# An antibody Fv against Dtur_1444

The starting design was an antibody Fv modelled against Dtur_1444, a putative regulatory protein from *Dictyoglomus turgidum*. All structures and effects described here came from computation, not measurement.

Target: MKLINIGFGNMVVSSRIVAIISPDSAPIKRFLSDAKTRNELIDATYGRKTRAVLVLDSGHIVLSALHPETIAARIEGGDKEEESS

Starting design: VH: EVQLVESGGGLVQPGGSLRLSCAASGFTISDYRIHWVRQAPGKGLEWVASIYLPKGYTSYADSVKGRFTISADTSKNTAYLQMNSLRAEDTAVYYCARGSEETGDDDVFAYWGQGTLVTVSS VL: DIQMTQSPSSLSASVGDRVTITCRASQSIYDDLAWYQQKPGKAPKLLIYSASSLLSGVPSRFSGSRSGTDFTLTISSLQPEDFATYYCQQTVSEPLTFGQGTKVEIK

Co-folded model of the target and the binder:
């Protein structure tokens, strides 16, 4: 089991991530709204700009202020940074 | 109307202490990230510290770590910067700043106070 | 830490001139860049966010663009109220860092 930091010390189990998506499209906005109405949206941005949308195999959605490329690098090679604000 | 008003600046000797206040109106600071940004006379802008009040998360520039503490009193809708072990290079106008809903980014400073001058001199 | 390098450090221009200011990041910051205007004795004023998005209420003569790690602020026709110092700021990661500023002076 590998935990990765997705910002501000928040951790996700890397093998549970199904997709890492950019938040920039209307279909994604509806997807996030649907998850919020089901209490399945987790906001880990700490008020910073949402840069990545993590889809978990549980159906939960996690918002991160880290760019998708940063999260992908942490999944592949391990964390080099403690946290990004 | 969103407003930020800094106070508490003044003349202090090296090694001294000073506490700055950032009084907020038109919004509730407990929902936001508040930043301190400083500008030495005739120089550029330098980010100093931030506090994300919903979680109490704080961060600091390396130049002030261990000497400065950012805090807030939500009952007074006011943020603070406690400055200890002051040095001549801390001489600056100190601004507090906040993001806006339009930008969706708390690290983009849409609202600024007018600043308070801190002078560290013998 | 991400270094932001502005050029030029100052320039002289006349009313009506097209003015271009450049900001270079020491590493990729995507579009996470803001531009500020500051007049003497005043707090900075936000003009541009996300590299190219114009803040509501800012005149349309201001625009921003990106090419890789190079960012440009353009004033299409300089007005008397535009004589000021301009700063870029990266917003991707802490420590948040600014360029050293570009002073635009009347010729």
């Amino acid at each position: 089991m590998k935990l990765i930091n997705i910002g501000f010390g928040n951790m996700v189990v890397s093998s549970r991530i199904v997709a890492i998506i950019s938040p920039d499209s209307a279909p994604i906005k509806r997807f996030l709204s649907d998850a919020k109405t089901r209490n399945e949206l987790i906001d880990a941005t700490y008020g910073r700009k949402t840069r990545a949308v993590l889809v978990l195999d549980s159906g939960h959605i996690v918002l991160s202020a880290l760019h998708p490329e940063t999260i992908a690098a942490r999944i592949e090679g391990g964390d080099k940074e403690e946290e990004s604000s | 109307e969103v407003q930020l008003v800094e106070s508490g600046g003044g003349l202090v000797q090296p090694g001294g202490s000073l506490r700055l206040s950032c009084a907020a109106s038109g919004f509730t600071i407990s929902d936001y990230r508040i930043h301190w940004v400083r500008q030495a006379p005739g120089k550029g802008l330098e980010w100093v510290a931030s506090i994300y009040l919903p979680k109490g998360y704080t961060s600091y520039a390396d130049s002030v770590k261990g000497r400065f503490t950012i805090s807030a009193d939500t009952s007074k809708n006011t943020a603070y910067l406690q400055m200890n072990s002051l040095r001549a290079e801390d001489t600056a106008v100190y601004y507090c700043a906040r993001g806006s809903e339009e930008t969706g980014d708390d690290d983009v400073f849409a609202y600024w106070g007018q600043g308070t001058l801190v002078t560290v001199s013998s | 830490d991400i270094q932001m390098t502005q050029s030029p450090s100052s320039l002289s221009a006349s009313v009506g001139d097209r003015v271009t200011i450049t900001c270079r990041a020491s590493q990729s910051i995507y579009d996470d860049l803001a531009w500020y205007q500051q007049k003497p004795g005043k707090a900075p004023k936000l003009l541009i966010y996300s590299a190219s998005s114009l803040l509501s209420g800012v005149p349309s003569r201001f625009s921003g663009s990106r090419s890789g790690t190079d960012f440009t602020l353009t004033i299409s026709s300089l007005q008397p109220e535009d004589f000021a110092t301009y700063y870029c700021q990266q917003t991707v990661s802490e420590p948040l860092t600014f360029g050293q500023g570009t002073k635009v002076e009347i010729k």

Numbering runs sequentially along each chain. The Fv sat over the target loop from Tyr46 to Lys49. Heavy-chain CDR-H1 and CDR-H2 met target Tyr46 and Gly47, while aspartates in CDR-H3 and CDR-L1 paired with target Arg48, Lys49 and Arg51. The light chain also reached target His67 and Ser85. Each variant was built on the incumbent, the best design so far, and compared with it.

## The central loop and its flanks

The first variant combined heavy-chain Tyr52Ile with light-chain Glu94Leu. The tyrosine had rested on target Tyr46 and Gly47, and the glutamate on target Ser85. Predicted affinity was far lower, and the model could not place the Fv reliably. A flat ring may cover that loop better than a branched side chain, though either mutation could have been responsible.

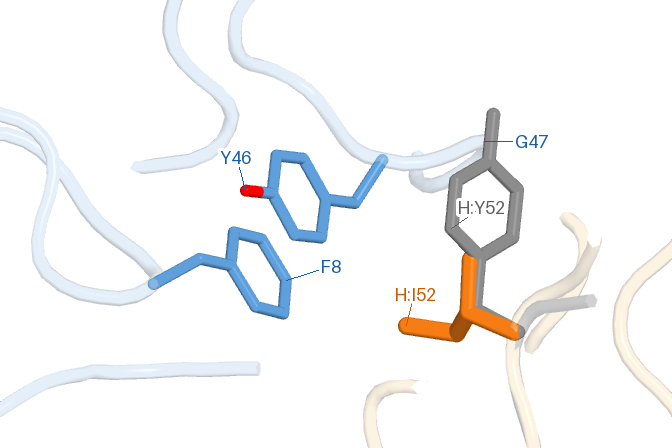
Heavy-chain Tyr52Ile laid onto the earlier pose by target Phe8, Tyr46 and Gly47, with the old side chain gray, the new one orange and target residues blue. These views use one predicted model apiece and draw its polar contacts as dashes; the text counts only contacts that most of the models share.

Heavy-chain Asp107Glu lengthened a salt-bridge partner of target Arg48, while light-chain Ser93Pro replaced a residue that grazed the same arginine. The pair was predicted to destabilize the complex. Glu107 kept the bridge, but Pro93 made no lasting contact and heavy-chain Asp106 left target Gly47. A longer acid or a stiffer CDR-L3 may have disturbed the fit.

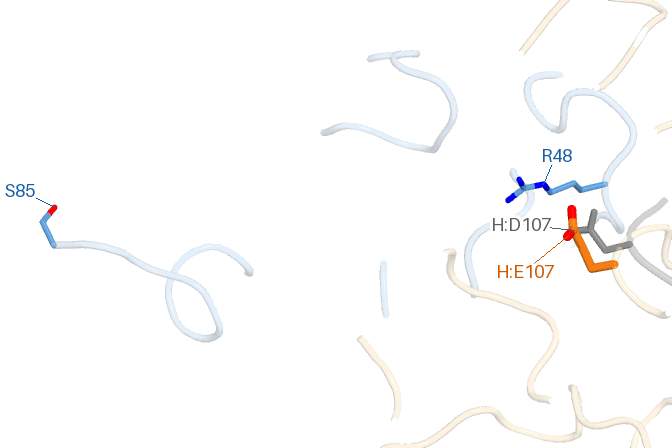
Heavy-chain Asp107Glu with target Arg48 and Ser85.

Heavy-chain Lys55Phe was paired with light-chain Asp32Lys. Lys55 had leaned on target Tyr46; Asp32 had formed salt bridges with target Lys49 and Arg51 and a hydrogen bond with His67. These mutations were expected to reduce affinity sharply, and no dependable pose emerged. Placing a positive charge in that basic patch was the likelier cause.

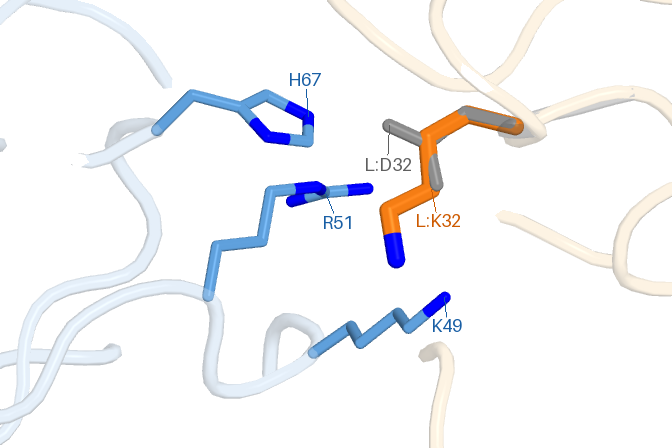
Light-chain Asp32Lys laid onto the earlier pose by target Lys49, Arg51 and His67.

Heavy-chain Arg33Tyr and Asp106Tyr came next. Arg33 had hydrogen-bonded to the backbone of target Tyr46, and Asp106 had lain against target Gly47. Predicted affinity was essentially unchanged, so the incumbent stayed. Tyr33 preserved the backbone bond and added contacts with target Gly47 and Arg48, whereas Tyr106 only brushed Gly47 and light-chain Val92 lost its bond to Arg48. Gains and losses may have cancelled.

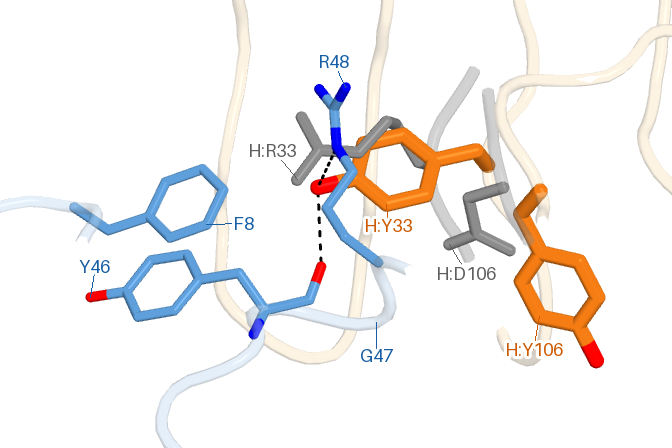
Heavy-chain Arg33Tyr and Asp106Tyr with target Phe8, Tyr46, Gly47 and Arg48.

Heavy-chain Arg33Leu and Asp105Leu replaced, respectively, the donor to the target Tyr46 backbone and an acid that touched target Lys49 and paired with Arg51. The variant was predicted to destabilize the complex severely. Its placement was uncertain, plausibly because leucine can supply neither polar interaction.

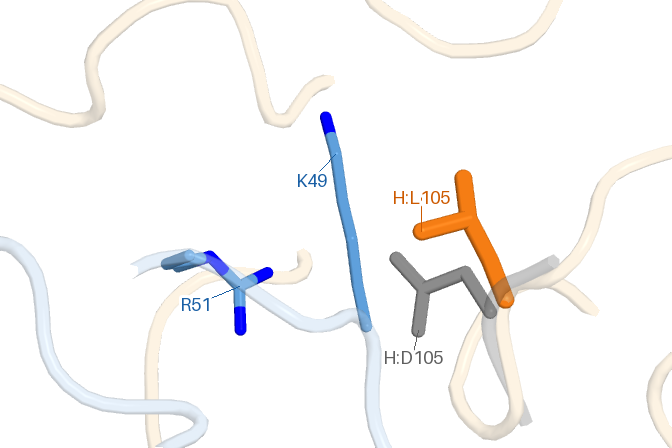
Heavy-chain Asp105Leu laid onto the earlier pose by target Lys49 and Arg51.

## The basic patch and His67

Heavy-chain Asp105Glu extended that partner of target Arg51, and light-chain Tyr30Leu replaced a ring lying on target His67. Predicted affinity fell. Glu105 bridged to target Lys49 instead of Arg51, Leu30 still touched His67, and some contacts along the central loop disappeared. The acid's reach may matter as well as its charge, although the missing ring could also explain the decline.

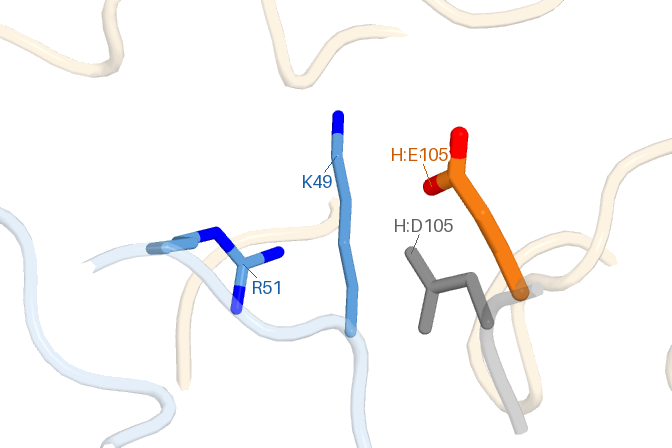
Heavy-chain Asp105Glu with target Lys49 and Arg51.

Heavy-chain Asp106Thr and light-chain Tyr30Phe altered the residues resting on target Gly47 and His67, respectively. Together they were expected to enhance affinity, and the variant became the incumbent. Thr106 hydrogen-bonded to the Gly47 backbone, and Phe30 covered target Glu69 as well as His67, although light-chain Asp32 lost its bridge to Lys49. A short hydroxyl side chain probably suited the backbone exposed at glycine, but the credit could not be divided.

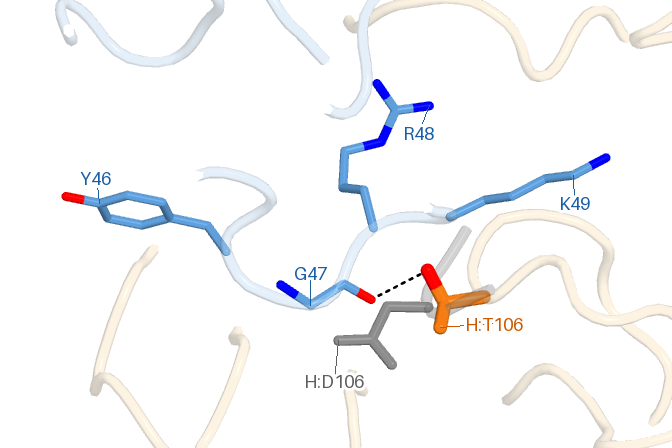
Heavy-chain Asp106Thr with target Tyr46, Gly47, Arg48 and Lys49.

## The aromatic edges and the loop backbone

Heavy-chain Tyr57Asp changed a ring now spanning target Phe8 and Tyr46, and light-chain Ser93Ile a residue skimming target Arg48 and Ser85. Predicted affinity was lower. Asp57 reached only Tyr46, Ile93 barely met target Ser84, and heavy-chain Thr106 and light-chain Thr91 lost their bonds to Gly47 and Arg48, respectively. A small acid was probably a poor partner for aromatic rings.

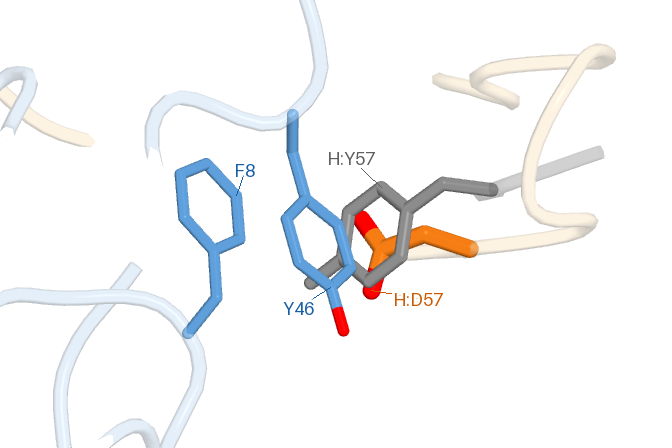
Heavy-chain Tyr57Asp with target Phe8 and Tyr46.

Heavy-chain Arg33Leu returned alongside light-chain Phe30Leu. The arginine had bonded to the target Tyr46 backbone, and the phenylalanine had covered target His67 and Glu69. The combination was expected to reduce affinity. Leu33 lay against target Arg48 without the hydrogen bond, Leu30 retained only His67, and light-chain Thr91 and Val92 lost their backbone bonds to Arg48. These losses apparently outweighed the contacts gained nearby.

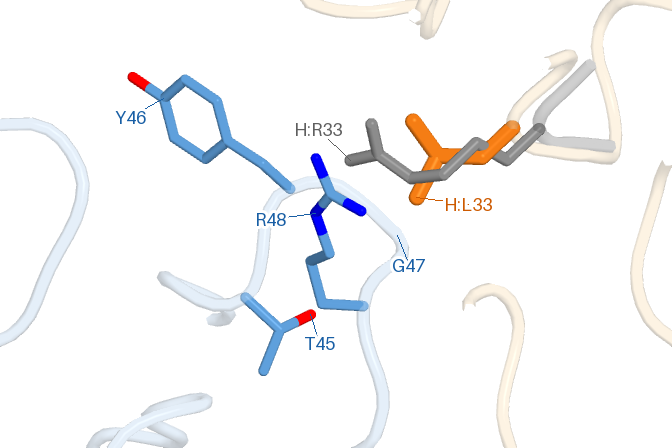
Heavy-chain Arg33Leu with target Thr45, Tyr46, Gly47 and Arg48.

Light-chain Phe30Asp and Ser93Leu replaced the ring over target His67 and Glu69 and the serine near target Arg48 and Ser85. The modelled complex was destabilized. Asp30 scarcely reached His67, and Leu93 only grazed Arg48. Aspartate offered little packing surface and may have been repelled by Glu69.

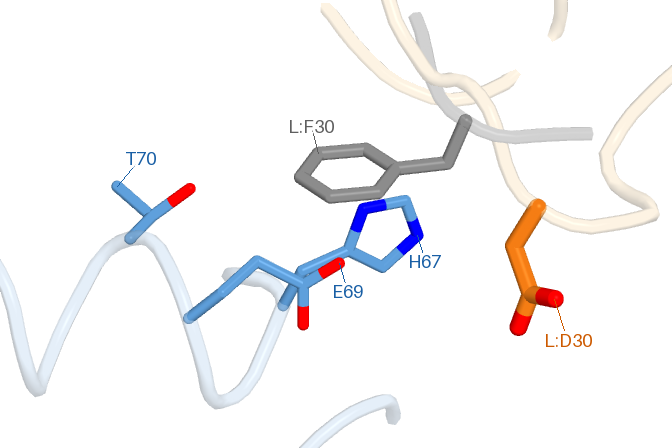
Light-chain Phe30Asp with target His67, Glu69 and Thr70.

Heavy-chain Tyr57Val shortened the side chain on target Phe8 and Tyr46, while light-chain Val92Asn changed a residue whose backbone bonded to target Arg48. Predicted affinity dropped. Asn92 kept that bond, which needs no particular side chain, but Val57 touched only Tyr46. The lost aromatic coverage was the more evident explanation.

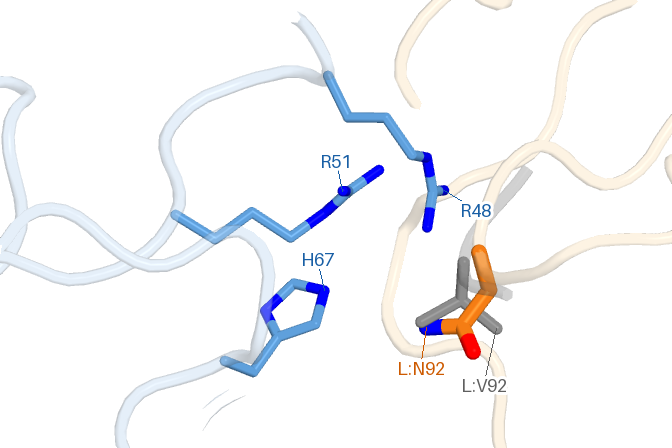
Light-chain Val92Asn with target Arg48, Arg51 and His67.

## Around Tyr46 and Arg51

Heavy-chain Tyr57Met was combined with light-chain Asp32Leu. Tyr57 had contacted target Phe8 and Tyr46; Asp32 had held target Arg51 and His67. Expected affinity was much lower, with no trustworthy pose. Other Tyr57 replacements had still docked, so suspicion fell mainly on putting leucine against a charged, polar patch.

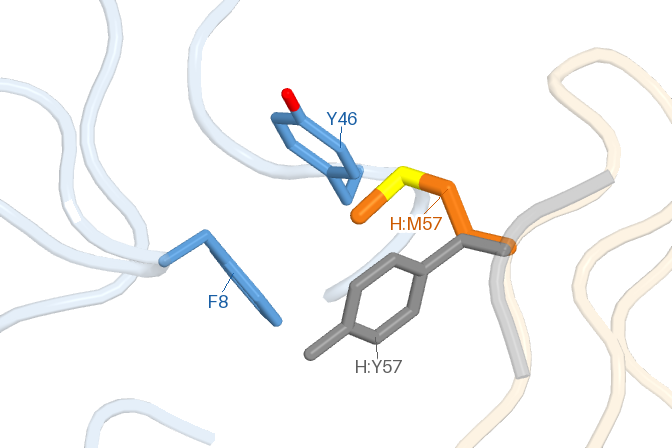
Heavy-chain Tyr57Met laid onto the earlier pose by target Phe8 and Tyr46.

Heavy-chain Arg33Asp reversed the charge of the donor to the target Tyr46 backbone. Light-chain Thr91Val accompanied it, at a residue bonded through its backbone to target Arg48 and Arg51. A large loss of affinity was predicted, and the binding mode was unresolved. Aspartate could not donate arginine's hydrogen bond, and losing the threonine hydroxyl may have unsettled CDR-L3.

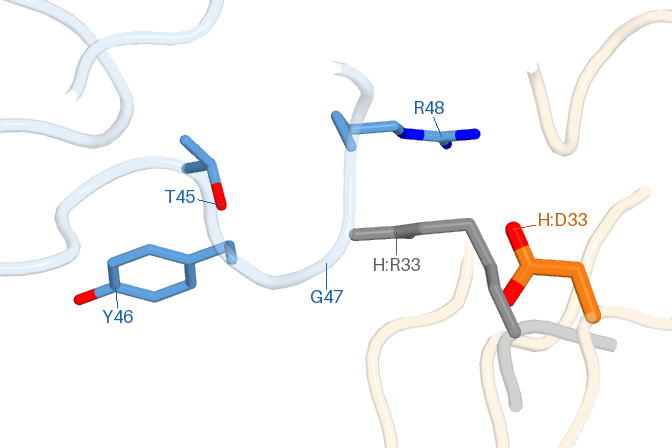
Heavy-chain Arg33Asp with target Thr45, Tyr46, Gly47 and Arg48.

Heavy-chain Tyr52Asp removed the ring on target Tyr46 and Gly47, and light-chain Asp32Ser removed the acid facing target Arg51 and His67. The pair was predicted to destabilize the complex strongly, leaving no credible pose. Serine can hydrogen-bond but cannot form a salt bridge; that deficit, the lost ring or both could have been responsible.

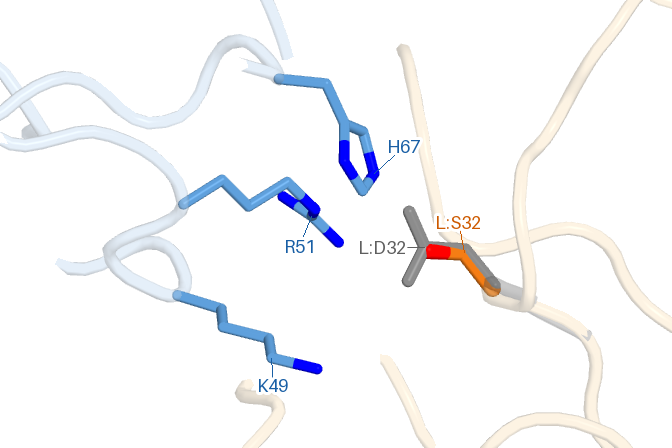
Light-chain Asp32Ser laid onto the earlier pose by target Lys49, Arg51 and His67.

## The periphery and the target's tail

Heavy-chain Ser59Gln and light-chain Pro95Leu changed residues with no persistent target contact. Predicted affinity was higher, and both were carried forward. Neither new side chain engaged the target steadily, but light-chain Asp32 regained target Lys49 and light-chain Glu94 settled against target Arg48. Direct contacts did not explain the gain; removing proline may have let CDR-L3 adjust.

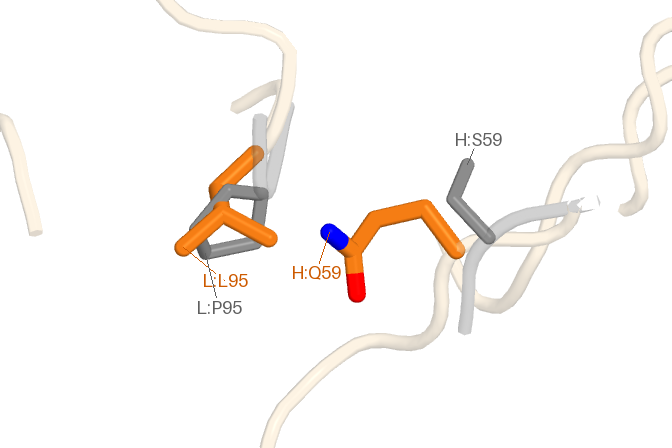
Heavy-chain Ser59Gln and light-chain Pro95Leu, with no target residue close enough to be drawn.

Heavy-chain Ile34Met, at a position without stable target contact, was paired with light-chain Glu94Tyr, at the residue now touching target Arg48. The variant was predicted to stabilize the complex and became the incumbent. Met34 stayed out of contact. Tyr94 nestled against target Phe8, Arg48 and Ser84, hydrogen-bonded to the Glu83 backbone and made a backbone-to-backbone bond with Ser85. Heavy-chain Tyr57 left Phe8, and light-chain Asp32 again lost Lys49. The new ring probably helped by tying the target's C-terminal tail to its central loop.

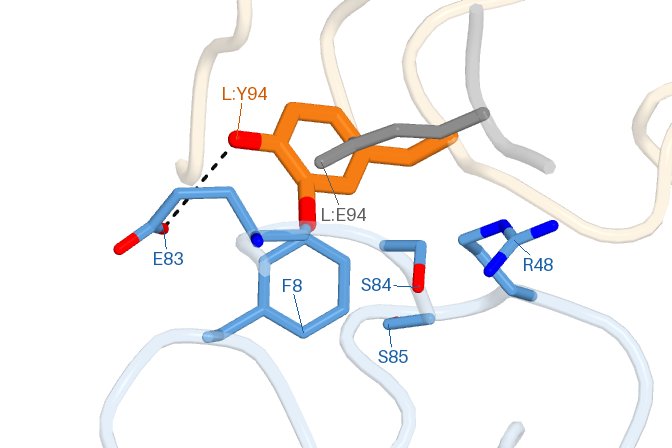
Light-chain Glu94Tyr with target Phe8, Arg48, Glu83, Ser84 and Ser85.

## Gly47, the tail and His67

Heavy-chain Thr106Ile and light-chain Tyr94Phe each removed a hydroxyl. Thr106 had bonded to the target Gly47 backbone; Tyr94 had engaged target Phe8, Arg48 and the tail. Predicted affinity fell steeply. Ile106 merely brushed Gly47 and Arg48, while Phe94 kept Arg48 and Ser84 but lost Phe8 and the bonds to Glu83 and Ser85. One or both hydroxyls probably helped hold the fit.

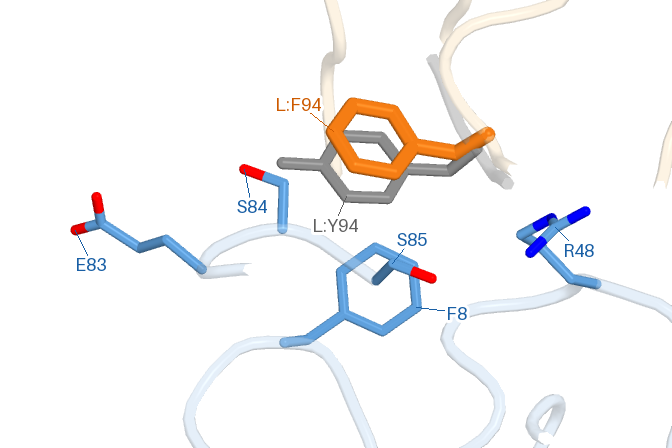
Light-chain Tyr94Phe with target Phe8, Arg48, Glu83, Ser84 and Ser85.

Light-chain Phe30Ile and Asp32Ile replaced the ring on target His67 and Glu69 and the acid holding target Arg51 and His67. They were expected to reduce affinity greatly, and the model found no convincing placement. As with every Asp32 replacement, leaving Arg51 without this counter-charge was a likely contributor.

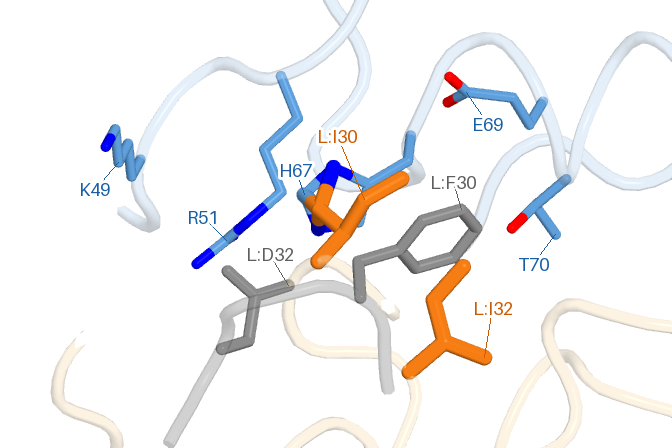
Light-chain Phe30Ile and Asp32Ile with target Lys49, Arg51, His67, Glu69 and Thr70.

## What the target wants

The best design carried heavy-chain Ile34Met, Ser59Gln and Asp106Thr with light-chain Tyr30Phe, Glu94Tyr and Pro95Leu. Its interface was modelled with confidence, and its predicted affinity was far higher than at the start.

Final design: VH: EVQLVESGGGLVQPGGSLRLSCAASGFTISDYRMHWVRQAPGKGLEWVASIYLPKGYTQYADSVKGRFTISADTSKNTAYLQMNSLRAEDTAVYYCARGSEETGDTDVFAYWGQGTLVTVSS VL: DIQMTQSPSSLSASVGDRVTITCRASQSIFDDLAWYQQKPGKAPKLLIYSASSLLSGVPSRFSGSRSGTDFTLTISSLQPEDFATYYCQQTVSYLLTFGQGTKVEIK

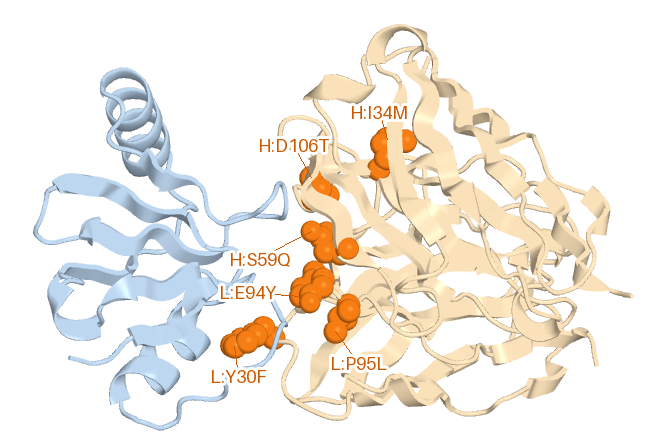
The final complex, with the target pale blue, the binder pale orange and side chains that differ from the start as orange spheres.

Mutations always came in pairs, so individual preferences remain inferences. The predictions favored short acids facing the target's basic residues: light-chain Asp32 and heavy-chain Asp105 at Arg51, and heavy-chain Asp107 at Arg48. They favored hydrogen-bond donors toward the target backbone: arginine or possibly tyrosine at heavy-chain 33, threonine at heavy-chain 106 and tyrosine at light-chain 94. Light-chain Thr91 and Val92 added bonds through their own backbones.

Aromatic rings were preferred at heavy-chain 52 and 57, against target Tyr46, and at light-chain 30, over target His67 and Glu69. Heavy-chain Gln59, which finally touched target Phe8, and light-chain Leu95 suggested that peripheral positions were worth exploring.

The predictions argued most consistently against replacing light-chain Asp32. They also disfavored lengthening the CDR-H3 acids at 105 and 107, trading rings for aliphatic or acidic side chains, placing proline or bulky aliphatics at light-chain 93, and stripping the hydroxyls that reached the target backbone.